# Fitting a minibinder to a winged helix-turn-helix regulator

The chemical problem at this site is a surface of mixed character. Positively charged arginines sit among polar side chains and nonpolar ones, spread across helices, strands and loops. A binder has to cover the greasy parts while replacing the water it strips from the charged ones. The target is a winged helix-turn-helix transcriptional regulator from Alphaproteobacteria, possibly a single domain of the full protein.

Target sequence: MIRSPASGSVLILSALAERPYRFGELRRDIGDISQRMLTQTLRDLQADGRIERTVFPITPPSVEYKLSLLGHRLLVPLSAMVDWAFAHFPEIDKARAEFRKAA

The starting design is a 94-residue minibinder: MRLEDLSEEELRRLARKAAREALREYLRNPEQEIFVVAVPLEDGDTLYVVVERMGEEDGEVFFMGTPYILEDFGKPVLFPDFLFELDESEAEAQ

A model of the two together, with the target as the first chain:
């Protein structure tokens, strides 16, 4: 479920880790992100230097999105965090449930 | 206005204005997601803008524009992109 820029960022970066994409490809592959959210998230990632938007001013012109070198280097810790959360979600969920009952 | 007299910010403002003025002709072709706008300048120079249609929502259409010029021997030199929006009625009325 992706409804925030942070969640959309993970999915976008994961896709771009495999290959460069055109905007329409990202939209179709991610699926549950609005066009406005995808546009904003790509803009934010570009501003952070984590992806590159490359324009090829040829005939016909084309535009591609890909991970920058920094984006590739940052993917390792992000993947570890996701793996950790997945491995420990049942424990986290149980702890949250117990906290709410005690409150 | 001469190319050499334009800062990057002025160049982007000119590109945005030109892209908005040209878009009515290109928005009616939904299969073309990327367009080039040519803006003639003084002394034979031309400012080009690659315009990518990003999508639409709530009556607005979003675009990303990328200005470029051709240097000697036709080498493209690109400038920072810019995001802009149009109302659908605004785009059709023009």
């Amino acid at each position: 479920m992706i409804r925030s820029p942070a969640s959309g960022s993970v999915l976008i970066l994961s896709a771009l880790a495999e290959r460069p994409y055109r905007f329409g490809e990202l939209r179709r592959d991610i699926g549950d992100i609005s066009q406005r959210m995808l546009t904003q998230t790509l803009r934010d990632l570009q501003a952070d230097g984590r992806i590159e938007r490359t324009v090829f001013p040829i005939t016909p012109p084309s535009v591609e999105y890909k991970l920058s070198l920094l984006g590739h280097r940052l993917l390792v810790p992000l993947s570890a965090m996701v793996d950790w959360a997945f491995a420990h979600f049942p424990e986290i969920d149980k702890a949250r449930a117990e906290f709410r009952k005690a409150a | 206005m001469r190319l050499e007299d334009l800062s990057e910010e002025e160049l982007r403002r000119l590109a945005r204005k030109a892209a908005r003025e040209a878009l009515r002709e290109y928005l009616r072709n939904p299969e073309q997601e990327i367009f080039v706008v040519a803006v003639p300048l003084e002394d034979g120079d031309t400012l080009y803008v690659v315009v990518e249609r990003m999508g639409e929502e709530d009556g607005e259409v979003f675009f990303m524009g990328t200005p470029y010029i051709l240097e000697d021997f036709g080498k493209p030199v690109l400038f920072p992109d810019f995001l802009f929006e149009l109302d659908e009625s605004e785009a059709e009325a023009q």

All structures and outcomes here come from computational prediction and assessment of the interface, and none is measured. Each mutant carries one swap, made on the running best and compared with it.

## 1. Asp81Asn

If Asp81Asn is made, the binder is predicted to bind the target less well. Asp81, in a binder loop, forms salt bridges with the target's Arg43 and Arg53, plus hydrogen bonds to its Gln46 and, through backbone, to Arg43. The mutant has no reliable binding pose. Asparagine is nearly the same shape but neutral, which suggests that these arginines need a negative partner. The starting design remains the running best.

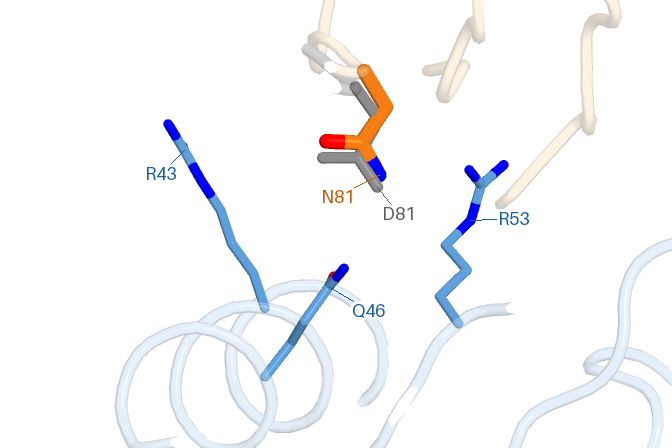
Asp81Asn near target Arg43, Gln46 and Arg53, with the old side chain in gray, the new one in orange and target residues in blue. Here and below, any dashes link polar atoms that lie close in one sampled model; a bond that most other predictions lack is treated as absent in the text.

## 2. Leu83Phe

The Leu83Phe mutant has lower predicted affinity than the running best. Leu83, on the binder's fifth strand, only grazes the target's Thr39 and Arg43. With phenylalanine there, no convincing complex emerges. A rigid ring may not fit against this helix, although such light contact leaves the cause uncertain. Leucine stays.

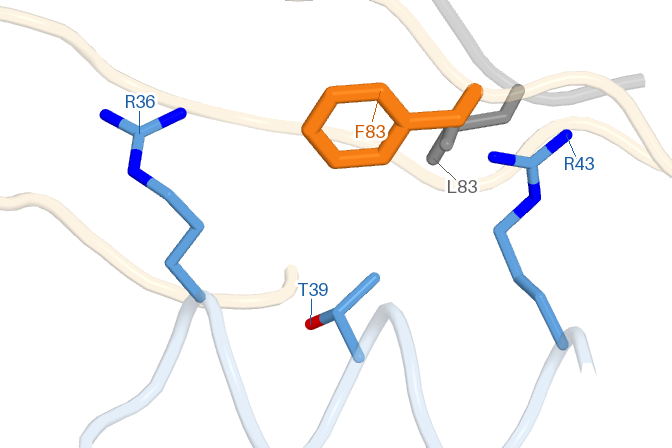
Leu83Phe with target Arg36, Thr39 and Arg43.

## 3. Glu52Ile

With Glu52Ile, the binder is expected to bind far less tightly. Glu52, on the binder's second strand, makes a salt bridge with the target's Arg53, lies against its Val63 and hydrogen-bonds to its Tyr65. Isoleucine offers nonpolar surface but can make neither polar bond, which probably explains why the mutant cannot be placed with confidence. The swap is dropped.

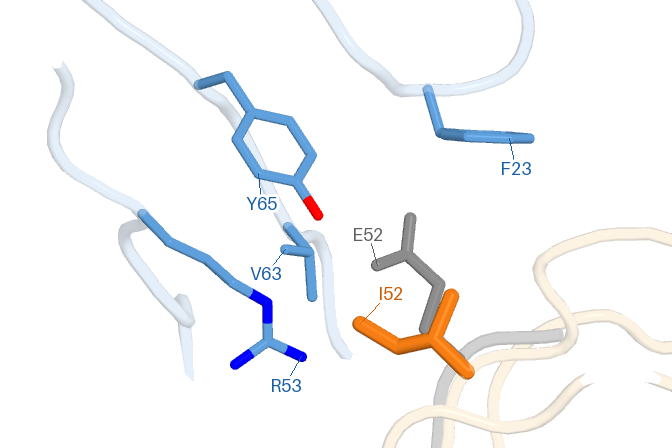
Glu52Ile with target Phe23, Arg53, Val63 and Tyr65.

## 4. Ile34Leu

Relative to the running best, Ile34Leu greatly strengthens the predicted association. On the binder's first strand, Ile34 touches the target's Pro61, Ser62 and Val63, whereas Leu34 touches only Ser62. The new contacts arise elsewhere, at the target's Arg27, which gains a salt bridge with binder Glu33 and a backbone hydrogen bond with binder Met54. The binder's own Arg53 also comes near Arg27, bringing like charges together.

Moving the side-chain branch one carbon away from the backbone may let this edge of the binder settle differently, since the local packing alone does not explain the gain. This mutant becomes the running best.

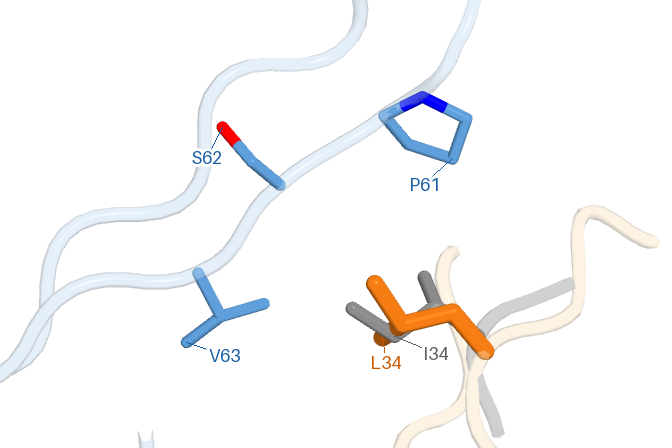
Ile34Leu with target Pro61, Ser62 and Val63.

## 5. Met54Leu

The modelled interaction of the Met54Leu mutant is much weaker than that of the running best. Met54, on the binder's second strand, rests against the target's Phe23 and Thr39 and has the backbone hydrogen bond to Arg27. The leucine version finds no dependable pose. Both residues are hydrophobic, so methionine's longer, flexible, unbranched chain is the likely advantage. Methionine stays.

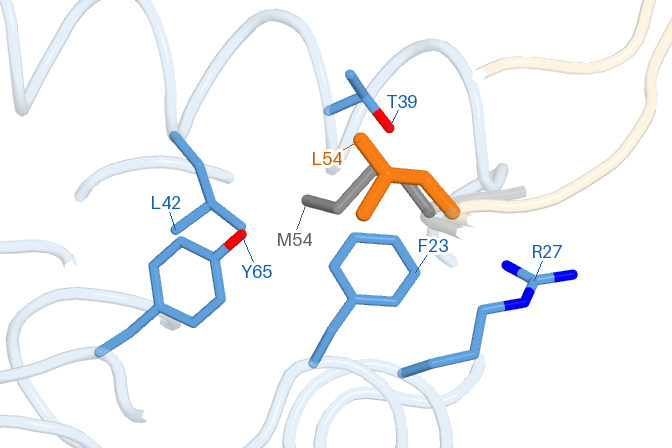
Met54Leu with target Phe23, Arg27, Thr39, Leu42 and Tyr65.

## 6. Tyr68Val

What Tyr68Val does to predicted binding is reduce it sharply. Tyr68, on the binder's third strand, lies against Pro57 in a target loop, a favorable pairing of aromatic ring and proline. With valine, the binder's position on the target becomes uncertain. Lost ring contact may contribute, but this swap removes the hydroxyl too and cannot separate the two. It is not kept.

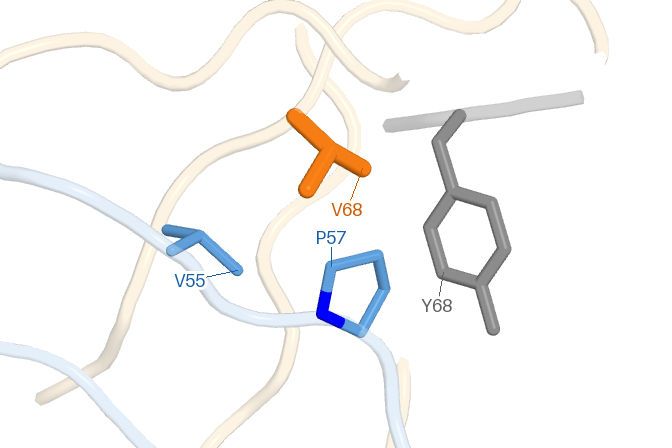
Tyr68Val, laid onto the earlier design's pose, with target Val55 and Pro57.

## 7. Leu78Gly

If Leu78Gly is made, the binder is predicted to bind far worse. Leu78, on the binder's fourth strand, covers the target's Val55 and Pro57. Glycine removes the entire side chain, and no credible pose remains. It presumably leaves this nonpolar patch less well covered and may also loosen the strand. The running best is unchanged.

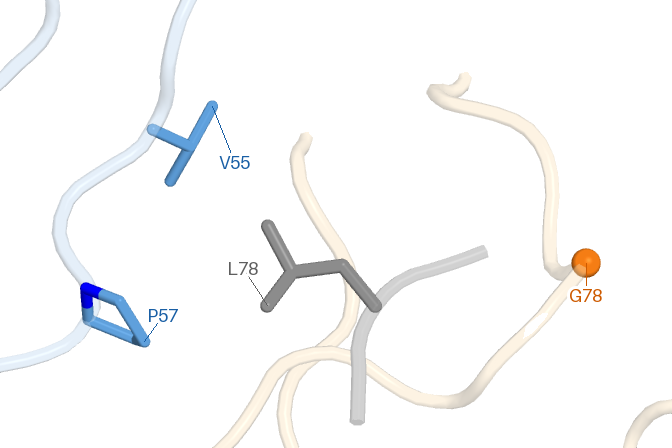
Leu78Gly, laid onto the earlier design's pose, with target Val55 and Pro57.

## 8. Ile69Thr

For Ile69Thr, computed affinity falls far below that of the running best. Ile69, on the binder's third strand, has no persistent contact with the target, yet the mutant lacks a reliable pose. The contacts do not explain this. Possibly isoleucine supports the binder's own fold in a way that the smaller, more polar threonine cannot. Isoleucine is retained.

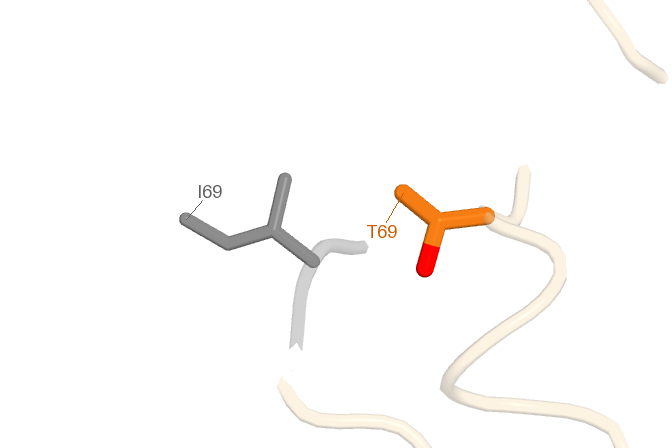
Ile69Thr, laid onto the earlier design's pose, with no target residue close enough to draw.

## 9. Glu60Asp

With Glu60Asp, the binder is expected to bind less tightly. Glu60, on the binder's third strand, forms a salt bridge with the target's Arg36, and so does Asp60. Elsewhere, binder Leu34 and Val50 gain nonpolar contacts and the like charges separate, but the hydrogen bonds from binder Met54 to target Arg27 and from binder Glu57 to target Ser34 disappear. The shorter acid may hold its bridge at the cost of shifting the binder. The swap is dropped.

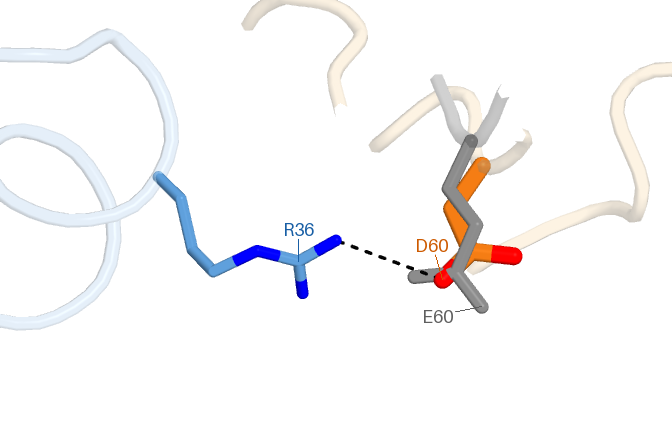
Glu60Asp with target Arg36.

## 10. Glu52Ser

Relative to the running best, Glu52Ser greatly weakens the predicted association. The binder's glutamate reaches the target's Arg53, Val63 and Tyr65, while the serine mutant has no trustworthy pose. Serine can hydrogen-bond, but it is short and uncharged, so polarity alone appears insufficient here. Glutamate stays.

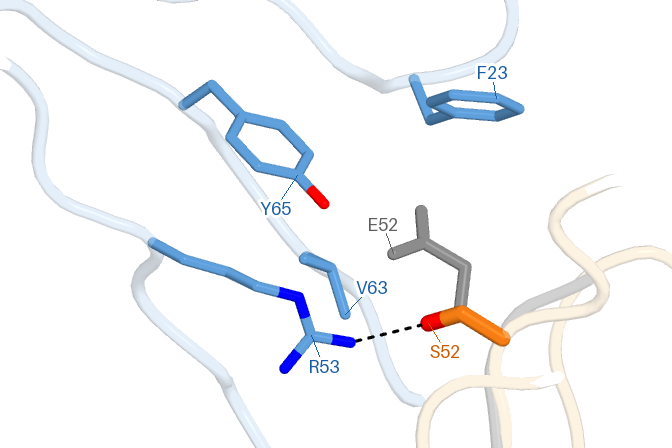
Glu52Ser with target Phe23, Arg53, Val63 and Tyr65.

## 11. Tyr68Phe

The Tyr68Phe mutant loses much of the running best's predicted binding strength. Phenylalanine keeps the ring that meets the target's Pro57, yet no well-defined complex results. Both this swap and Tyr68Val remove the hydroxyl, which suggests that it matters. No hydrogen bond from it to the target is seen, so the contacts leave its role unexplained. The binder keeps tyrosine.

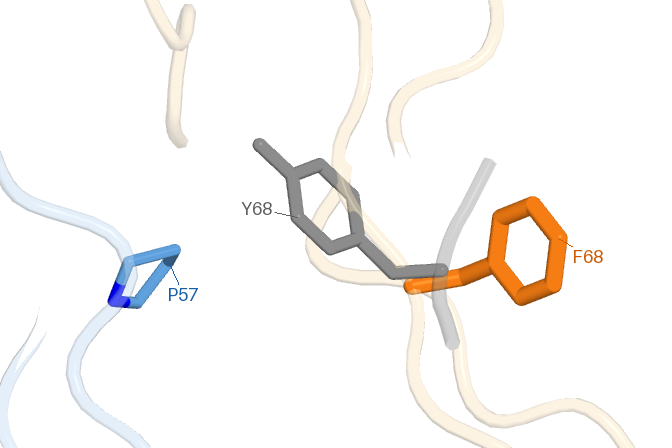
Tyr68Phe with target Pro57.

## 12. Leu78Thr

The expected effect of Leu78Thr is to reduce binding. Where the binder's leucine covers the target's Val55 and Pro57, threonine makes no lasting contact. Binder Leu34 picks up target Pro61, but the backbone hydrogen bond between binder Met54 and target Arg27 goes. The loss is milder than with glycine, and both results suggest that this patch needs a hydrophobic side chain with enough reach. Leucine stays.

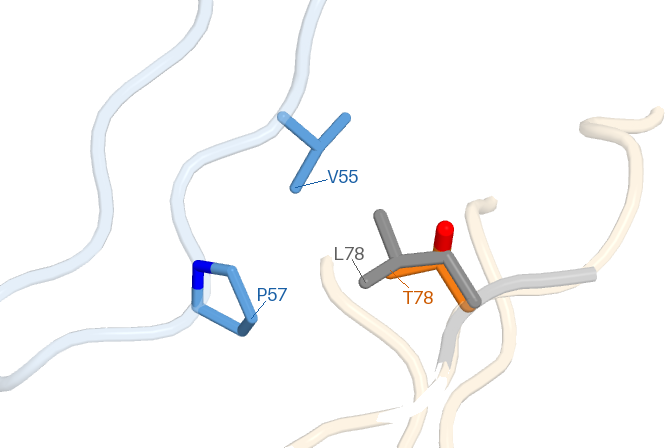
Leu78Thr with target Val55 and Pro57.

## 13. Glu56Leu

If Glu56Leu is made, the binder is predicted to bind far worse. Position 56, on the binder's second strand, has a backbone hydrogen bond to the target's Gln35 with either residue. Farther away, the target's Arg27 loses its salt bridge with binder Glu33 and its hydrogen bond with binder Met54. The like charges part and binder Leu34 and Val50 gain nonpolar contacts, apparently without compensating. Removing an acid near so many arginines may shift the binder, though the local contact does not explain the result. The swap is not kept.

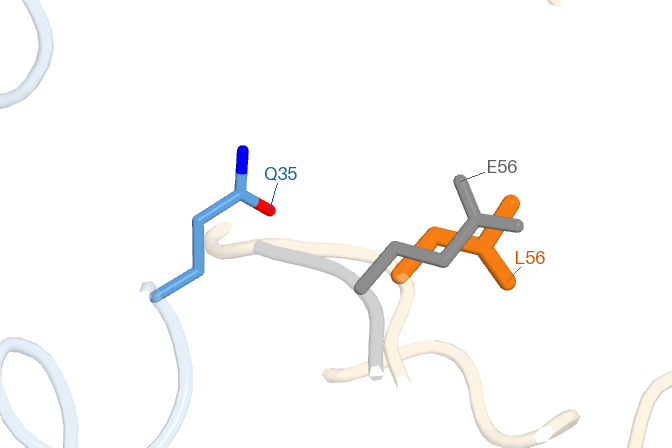
Glu56Leu with target Gln35.

## 14. Glu52Asp

The Glu52Asp mutant has far lower predicted affinity than the running best. Aspartate preserves the charge with which the binder's Glu52 engages the target's Arg53, but it is one methylene shorter, and the mutant cannot be docked with confidence. Alongside the isoleucine and serine results, this suggests that bridging Arg53 and Tyr65 while covering Val63 takes both charge and length. Glutamate stays.

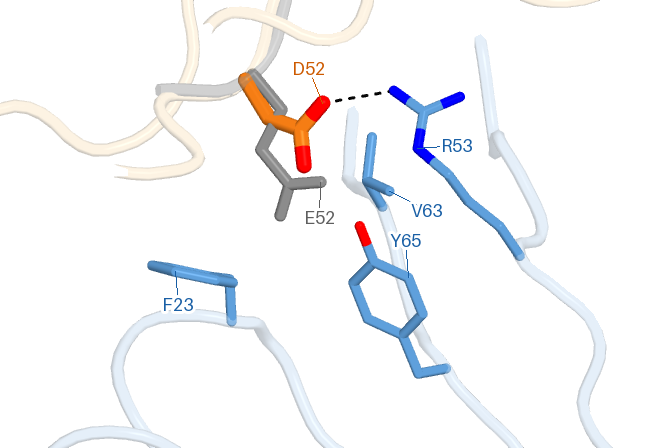
Glu52Asp with target Phe23, Arg53, Val63 and Tyr65.

## 15. Glu57Asp

With Glu57Asp, the binder is expected to bind less tightly. Glu57, on the binder's second strand, hydrogen-bonds to the target's Ser34 and to Arg36, including that residue's backbone. Asp57 trades these bonds for a salt bridge with Arg36. Binder Leu34 gains target Val63, but binder Met54 and Asp81 lose backbone hydrogen bonds and binder Leu83 leaves target Thr39. The new bridge seems a poor exchange for the bonds that glutamate can reach. The running best is unchanged.

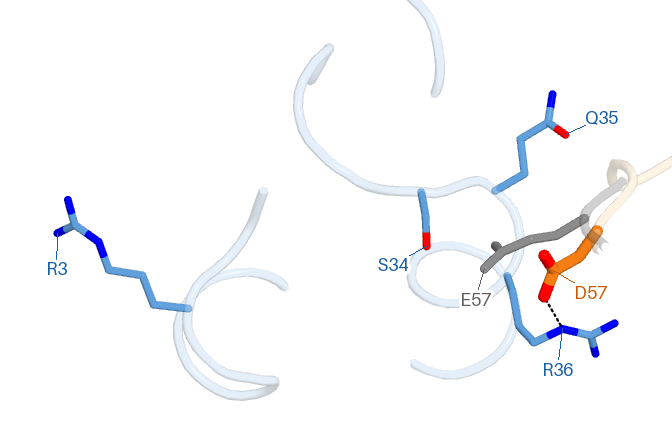
Glu57Asp with target Arg3, Ser34, Gln35 and Arg36.

## 16. Arg53Tyr

Relative to the running best, Arg53Tyr strengthens the predicted association. The binder's Arg53, on its second strand, sits close to the target's Arg27, positive charge against positive charge. Tyr53 instead lies against that arginine. The gain plausibly comes from removing the repulsion and supplying an aromatic face, a good partner for arginine.

Binder Leu34 also gains contact with target Pro61, and binder Glu52 nestles closer to target Tyr65. The Met54 backbone hydrogen bond to Arg27 is lost, so it is not essential, and binder Phe62 leaves target Gln35. This mutant, which also carries Leu34, becomes the running best.

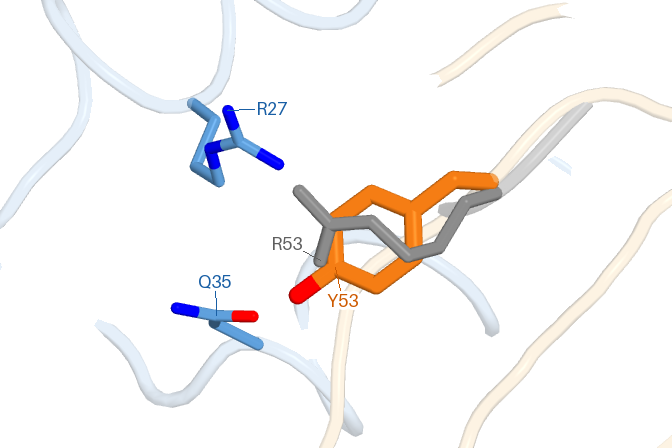
Arg53Tyr with target Arg27 and Gln35.

## 17. Glu57Gln

The modelled interaction of the Glu57Gln mutant is far weaker than that of the running best. The binder's Glu57 now hydrogen-bonds to the target's Ser34 and to the backbone of Gln35 and Arg36, and also rests against Arg36. With glutamine, no reliable pose is found. Glutamine keeps the length without the charge, while aspartate keeps the charge without the length, so both appear necessary. The swap is dropped.

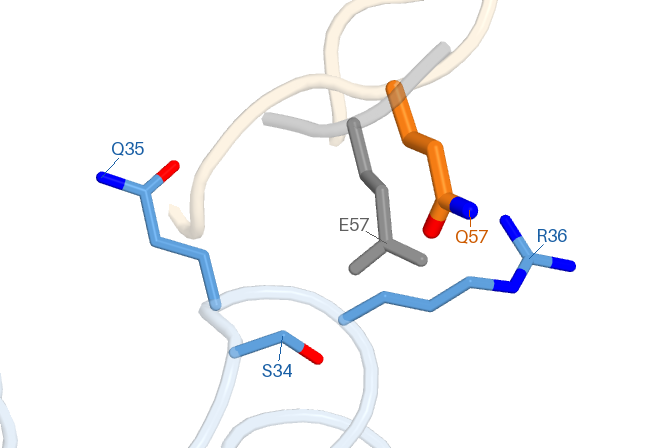
Glu57Gln with target Ser34, Gln35 and Arg36.

## 18. Glu52Ala

What Glu52Ala does to predicted binding is cut it steeply. The binder's Ala52 only brushes the target's Arg53 and Val63, with no salt bridge and no contact with Tyr65. Binder Tyr53 also loses target Arg27, binder Glu57 loses the Gln35 backbone, and binder Leu78 loses target Pro57. These scattered losses suggest that the long, charged glutamate helps position the whole binder. It is retained.

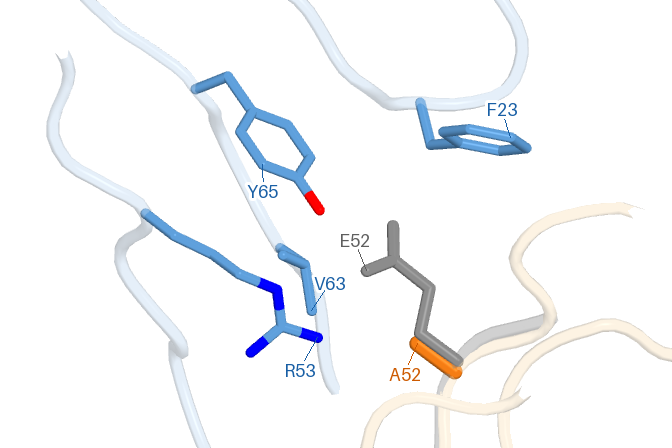
Glu52Ala with target Phe23, Arg53, Val63 and Tyr65.

## The overall best and what this target wants

The best design carries Ile34Leu and Arg53Tyr. It has a confidently modelled interface and is predicted to bind far better than the starting design.

Final sequence: MRLEDLSEEELRRLARKAAREALREYLRNPEQELFVVAVPLEDGDTLYVVVEYMGEEDGEVFFMGTPYILEDFGKPVLFPDFLFELDESEAEAQ

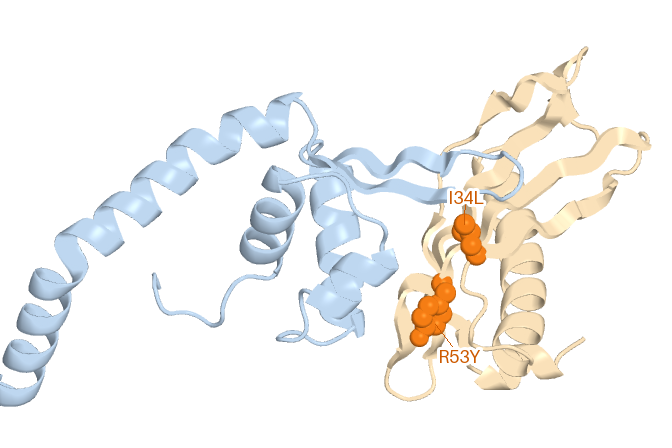
The final complex, with the target in pale blue, the binder in pale orange and the side chains that differ from the start as orange spheres.

The predictions favor a binder that meets the target's arginines with precisely placed acids. Binder Glu52 engages target Arg53 and Tyr65, and all four replacements tried are predicted to be far weaker. Binder Asp81 pairs with target Arg43 and Arg53, while Glu57 and Glu60 serve the region around target Arg36. Glutamate is also preferred at binder position 56. At target Arg27, the favored arrangement is binder Glu33 alongside a neutral, aromatic Tyr53.

The nonpolar contacts depend on shape. The predictions favor binder Met54 against target Phe23 and Thr39, Leu78 over target Val55 and Pro57, and Tyr68, hydroxyl included, beside Pro57. Leucine is preferred to isoleucine at binder position 34 and to phenylalanine at 83, and Ile69 is worth keeping despite having no steady target contact.

They argue against shortening or neutralizing the tested acids, placing positive charge beside target Arg27, and trimming the side chains over target Val55 and Pro57. Even a swap that looks conservative can carry a large predicted cost on this surface.